The target was ribosome-binding factor A from Myxococcota.

Target sequence: MRRTLDLALAEASDERLLGAWVREVLPNPDVGRLRVVVEVGPEVDPDEVLGLLNAAQGHLRAEVAGAIHRKRTPDLMFQVVPRESGAGSREP

Starting minibinder sequence: SPEEEIRALVELIERYISLLSPEQRENHERVMRRILGERSPEEAVSKLFALAFVAAVLARARARRQRQ

All structures and binding outcomes described here were predicted from computed models, not measured.

Round 1 applied Y16W, E23Y, R34W and R64K to the starting design, the first template. Binder Glu23 had rested on target Trp21 and Arg64 on target Ala10, while Tyr16 and Arg34 made little or no contact. Together, the changes were predicted to disfavor binding and were dropped. Tyr23 reached target Glu39 and Arg83, but Lys64 and the new tryptophans found no steady partner. Binder His28 also lost its hydrogen bond to the target's Val22 backbone, which may have outweighed the gains.

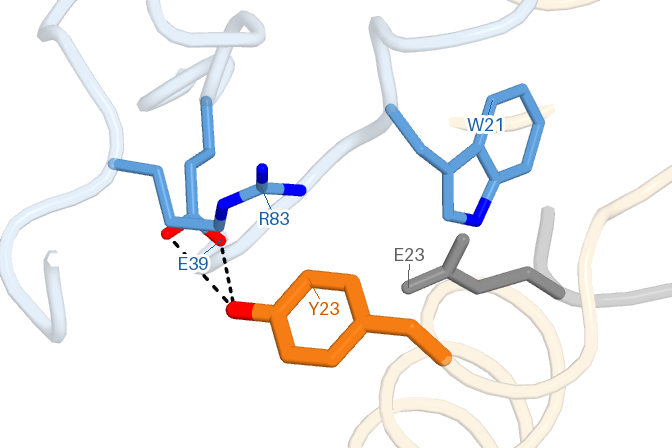
E23Y beside target Trp21, Glu39 and Arg83, with the old side chain gray, the new one orange and target residues blue. Only one of the repeated predictions is pictured each time, with dashes for its possible hydrogen bonds; the text goes by what most predictions agree on, which may be fewer bonds.

Round 2 combined E43W, V54K, L58N and R64L in helix 3. Glu43 had touched target Val31, Val54 target Val22, Leu58 target Leu17 and Ala20, and Arg64 target Ala10. Following these changes, the modelled complex showed greatly impaired binding, and the template stood. Trp43 and Leu64 found nonpolar partners, Lys54 bonded to the target's Ala20 backbone, and Asn58 moved to target Leu18. Placing charged and polar groups on a greasy patch probably cost more than the new contacts repaid.

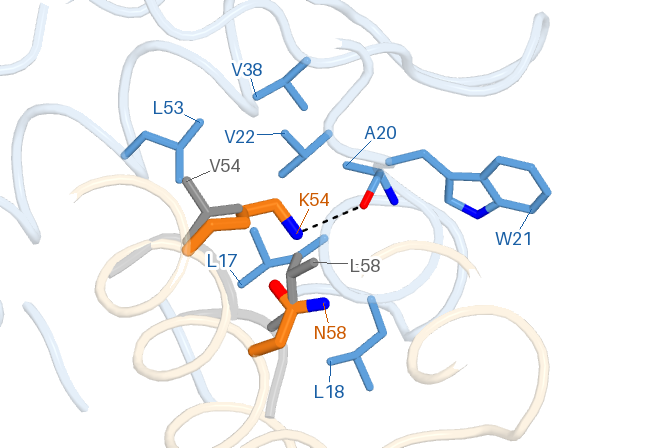
V54K and L58N near target Leu17, Leu18, Ala20 and Val22.

Round 3 made the single change F53L, midway along helix 3, where Phe53 had lain against target Ala56, Gln57, Leu60, Arg61, Leu76 and Phe78. The change was predicted to enhance affinity, and the variant became the template. The binder's new Leu53 kept target Gln57, Leu60 and Leu76, and binder Val57 gained target Ala56. The smaller, still hydrophobic side chain may have let the helix settle more comfortably.

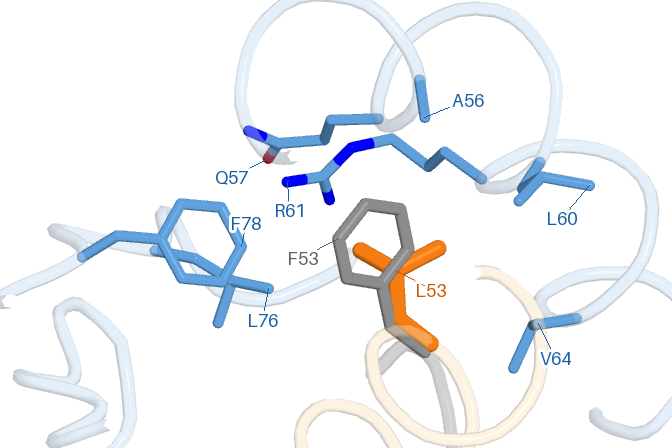
F53L among target Gln57, Leu60, Arg61, Leu76 and Phe78.

Round 4 paired N27D in helix 2 with L51F in helix 3. Asn27 had contacted target Trp21, and Leu51 target Val22. With this pair, the binder was predicted to bind far less tightly, so neither change was kept. Both new residues retained those partners, but binder Glu23 left target Trp21 and Gln24 lost its bond to the target's Leu17 backbone. Either the added charge or the larger ring might have unsettled helix 2.

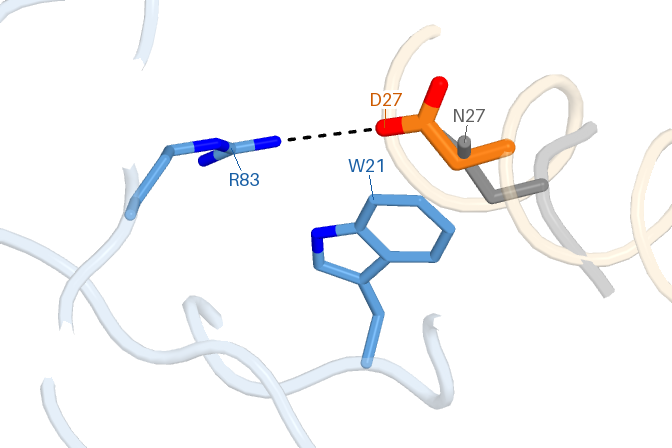
N27D beside target Trp21 and Arg83.

Round 5 introduced E23M, N27D, A50L and A61H. Glu23 and Asn27 had both met target Trp21, Ala50 had faced target Leu76, and Ala61 target Asp14 and Leu17. The binder ended up with far worse predicted binding, and the set was discarded. No reliable binding arrangement emerged, so contacts could not explain the result. Crowding at the two former alanines was one possibility.

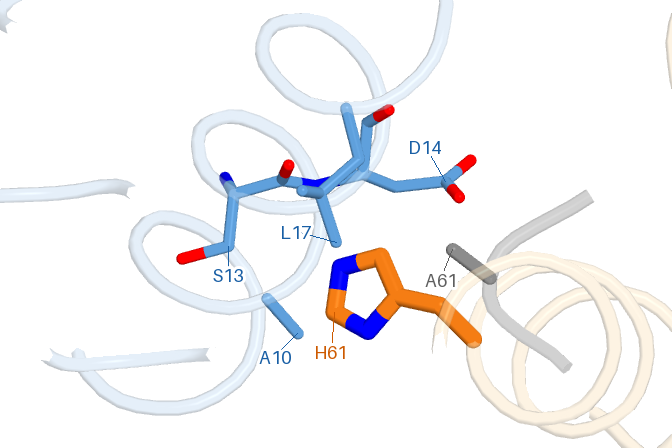
A61H with target Ala10, Ser13, Asp14 and Leu17.

Round 6 tried A8G and A50V. Ala8, in helix 1, had touched target Ala67, and Ala50 target Leu76. When introduced into the template, the pair impaired computed binding and was set aside. Val50 added target Leu34 and Val36, but Gly8 only grazed the target and binder Glu5 lost its packing against target Ile68 and Arg70. Extra bulk at position 50 may have displaced the binder, although the glycine's part was not separated.

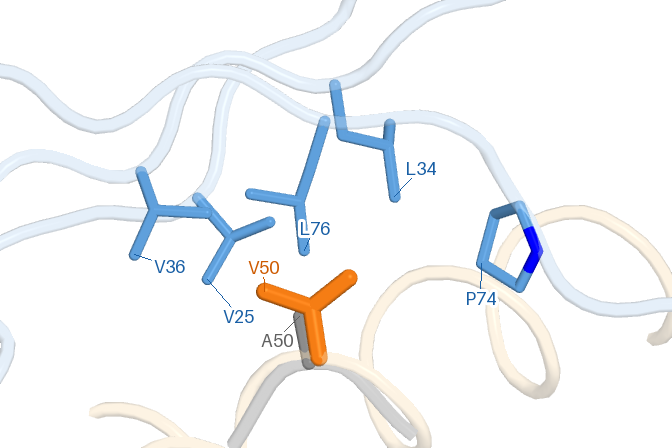
A50V near target Leu34, Val36 and Leu76.

Round 7 made S46N and R64K, toward opposite ends of helix 3. Ser46 had hydrogen-bonded to the backbone of target Val31, and Arg64 formed a salt bridge with target Asp14 in this template. The changes had an essentially neutral influence on predicted binding and were not adopted. Asn46 lay against target Pro74 and Lys64 against target Ala10, suggesting that the original polar links were replaceable.

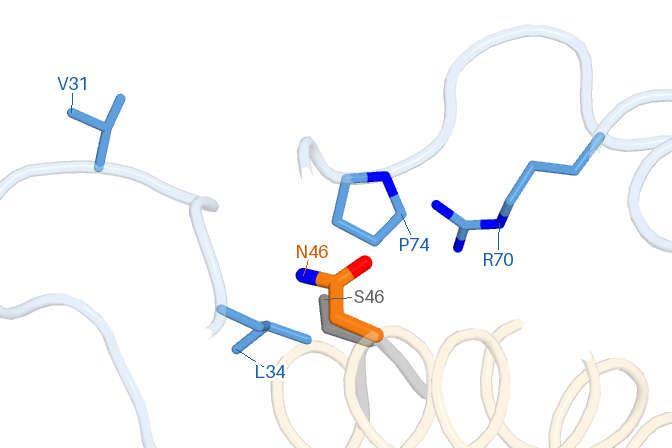
S46N near target Val31, Leu34, Arg70 and Pro74.

Round 8 brought L12M, R34A, F49V and V57N. Phe49 had spanned target Arg61, Val64, Ala65, Thr73 and Pro74, and Val57 had met target Leu53, Ala56 and Leu60. Leu12 had touched target Val64, while Arg34 only brushed target Arg23. After these changes, the complex showed weaker predicted binding, and the template was retained. Val49 no longer reached target Arg61 or Ala65, Asn57 lost target Ala56, and Met12 made only glancing contact. Thinner hydrophobic packing was the likely shared cause.

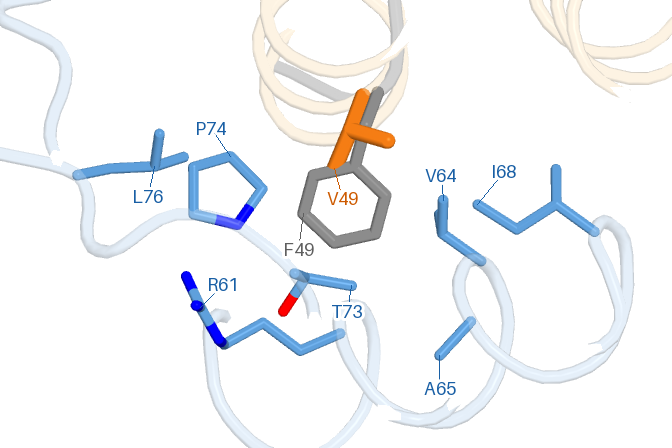
F49V among target Arg61, Val64, Ala65, Thr73 and Pro74.

Round 9 tested V54T alone. Val54 had sat against target Val22 and Phe78. The change was predicted to be roughly affinity-neutral, and the template kept valine. Thr54 held the same partners, probably because threonine closely mimics valine's branched shape despite its hydroxyl group.

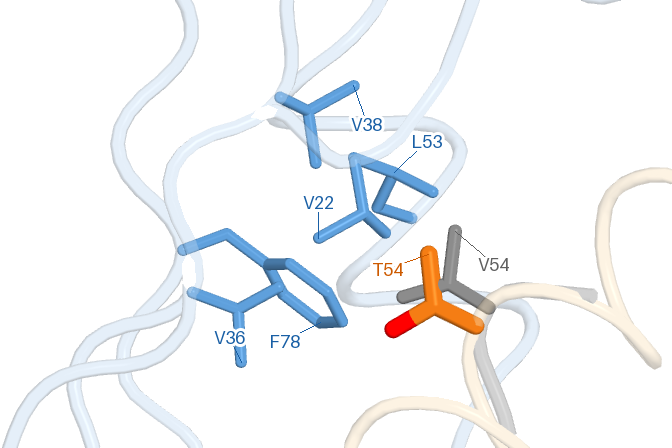
V54T near target Val22, Val36, Val38 and Phe78.

Round 10 made E5F in helix 1. Glu5 had lain against target Ile68 and formed a salt bridge with target Arg70. With E5F, the modelled binder appeared to bind much less tightly, and the change was rejected. The binder shifted on the target, leaving Phe5 against target Leu5 and Val64, while binder Leu9 and Leu12 lost their former partners. An aromatic ring apparently could not replace the polar link that helped position helix 1.

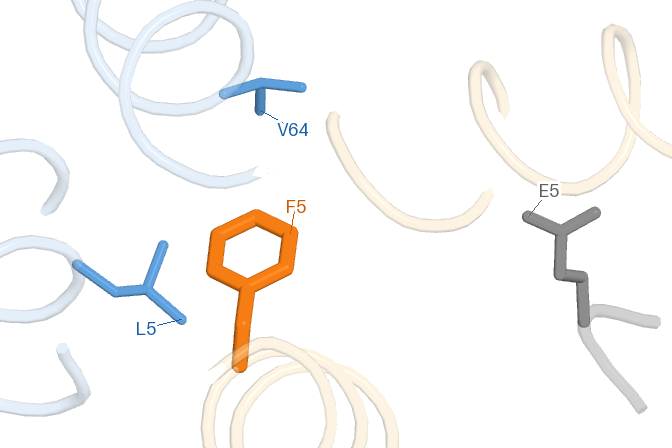
E5F with target Leu5 and Val64, the old binder laid onto the new pose.

Round 11 combined E5D, F49H, A50L and L51Q. Glu5 had paired with target Arg70, Phe49 had occupied the site around target Val64 and Pro74, and Ala50 and Leu51 had touched target Leu76 and Val22, respectively. This variant ended up binding far worse in the prediction and was abandoned. It could not be placed on the target with confidence, leaving no contacts to interpret. Adding both polarity and bulk to the hydrophobic middle of helix 3 was a plausible cause.

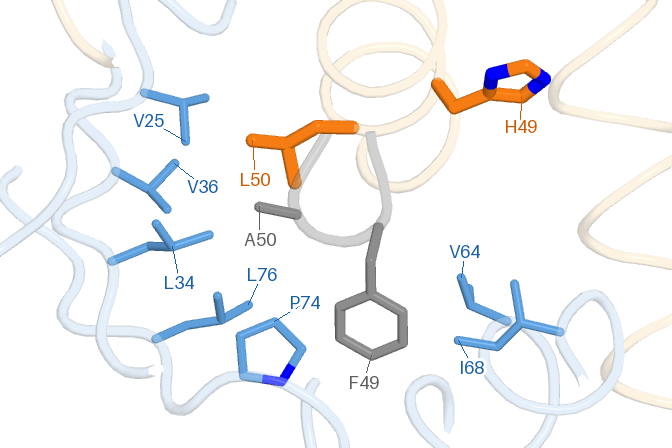
F49H and A50L near target Val64, Pro74 and Leu76, the variant laid onto the earlier design's pose.

Round 12 took E5D alone, shortening the side chain that had met target Ile68 and Arg70. When introduced by itself, it had little effect on predicted binding, and glutamate stayed. Asp5 touched target Ile68 and hydrogen-bonded to the backbone of target His69. Either acid thus seemed adequate, which pointed to the other changes as the trouble in round 11.

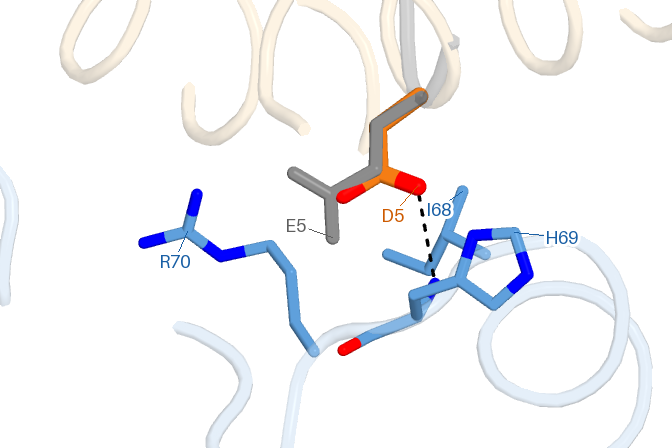
E5D beside target Ile68, His69 and Arg70.

Round 13 made A61W, late in helix 3, where Ala61 had nestled against target Asp14 and Leu17. The change disfavored binding in the model and was not kept. Trp61 retained target Leu17 and reached target Val49 and Leu52, but the distant binder residues Glu5 and Ser46 lost packing contacts. The large ring may have acted as a wedge, tilting the other end of the binder away.

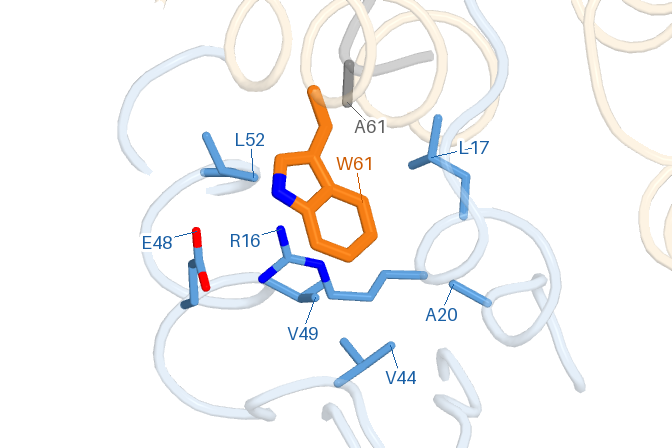
A61W near target Leu17, Val49 and Leu52, the old binder laid onto the new pose.

Round 14 tried N27R, at the helix 2 residue that leaned on target Trp21. Following the change, predicted binding was about the same, and the template stood. Arg27 also lay against target Trp21, suggesting that this position had room for a long, positive side chain but gained little from it.

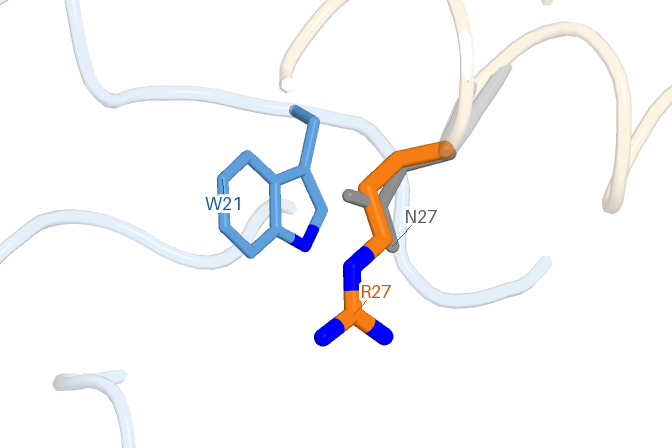
N27R beside target Trp21.

Round 15 introduced E5W, S46L, V57W and L58V. Glu5 had paired with target Arg70 and Ser46 with target Val31. Val57 had touched target Leu53, Ala56 and Leu60, and Leu58 target Leu17 and Ala20. The set was predicted to reduce affinity sharply and was dropped. Trp5 kept its neighbors without the salt bridge, Leu46 moved to target Pro74, Trp57 extended to target Val49 and Leu52, and Val58 met target Trp21. Binder Gln24 and His28 lost hydrogen bonds to the target backbone, so the added bulk may have pushed helix 2 out of position.

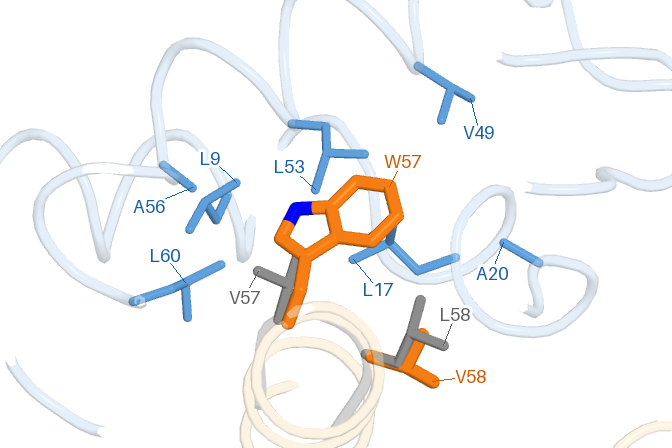
V57W and L58V among target Leu17, Ala20, Val49, Leu53 and Leu60.

Round 16 paired V57I with R65A. Val57 had contacted target Leu53, Ala56 and Leu60, and Arg65 target Leu18. With both changes, the binder was expected to bind more tightly, and it became the template. Ile57 kept valine's partners and added target Gln57, while Ala65 only skimmed target Leu18. One extra carbon at position 57 plausibly filled spare room, though neither change was tested alone.

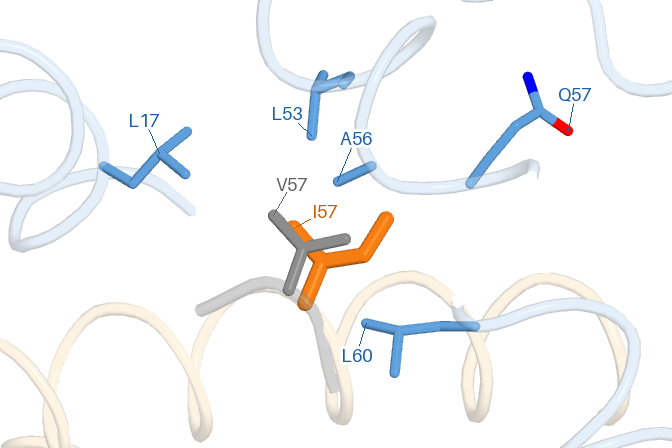
V57I among target Leu53, Ala56, Gln57 and Leu60.

Round 17 combined A8G, E43M, V54T and R62A. Ala8 had grazed target Ala67, Glu43 had touched target Val31, Val54 target Val22 and Phe78, and Arg62 target Leu18. The binder ended up with better predicted binding, and all four changes entered the template. Met43 spread over target Pro27, Asp30 and Val31, Gly8 and Thr54 kept the earlier contacts, and Ala62 scarcely reached target Leu18. Replacing an acid near target Asp30 with a flexible nonpolar chain may have helped, but its contribution was not isolated.

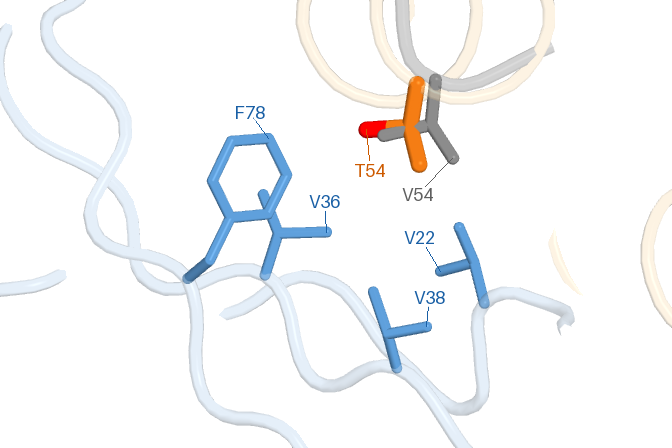
V54T with target Val22, Val36, Val38 and Phe78.

Round 18 made E4M, early in helix 1, where Glu4 had only brushed target His69. When introduced, it had no appreciable effect on computed binding and was not carried forward. Met4 made no steady contact, so the position probably lay too far out to matter.

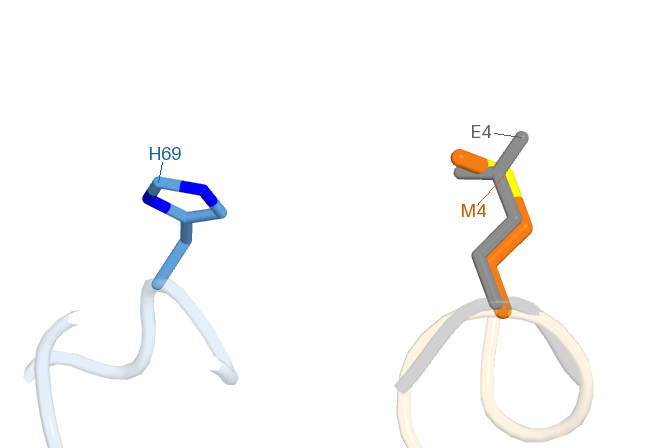
E4M beside target His69.

The best design was the template from round 17, which carried A8G, E43M, F53L, V54T, V57I, R62A and R65A. It was predicted to bind far better than the starting design, and its interface was modelled with confidence.

Final sequence: SPEEEIRGLVELIERYISLLSPEQRENHERVMRRILGERSPEMAVSKLFALALTAAILARAAARAQRQ

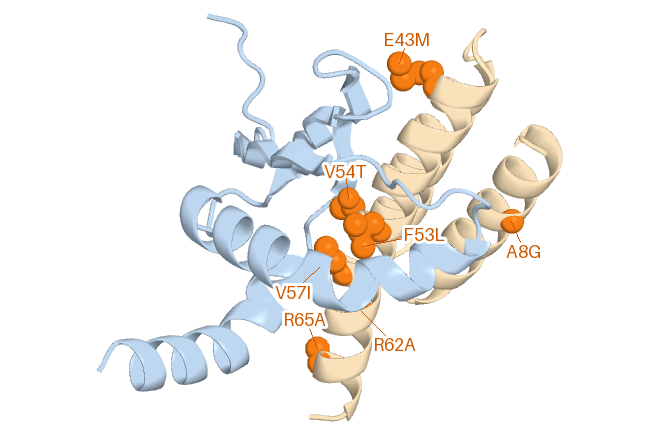
The final complex, with the target pale blue, the binder pale orange and side chains that differ from the start as orange spheres.

Overall, the predictions favored a closely fitted, mostly hydrophobic face on binder helix 3. That face had Phe49 against target Val64 and Pro74, leucine rather than phenylalanine at 53, and Leu51 and Leu58 toward target Val22 and Leu17. Position 54 accepted valine or threonine, and the best design kept alanine at 50 and 61. Methionine at 43 and isoleucine at 57 belonged to favorable combinations, although their individual benefits remained inferences.

On either side, the predictions favored keeping polar anchors: an acid at binder position 5 near target His69 and Arg70, and binder Gln24 and His28 bonded to the target backbone around Ala20 and Val22. Binder positions 4, 27, 46 and 64 tolerated some substitution. The predictions argued against an aromatic ring at 5 or 61 and, on the weaker evidence of combined changes, against enlarging 50, shrinking 49, placing tryptophan at 57, or putting charges or amides in the middle of the hydrophobic face.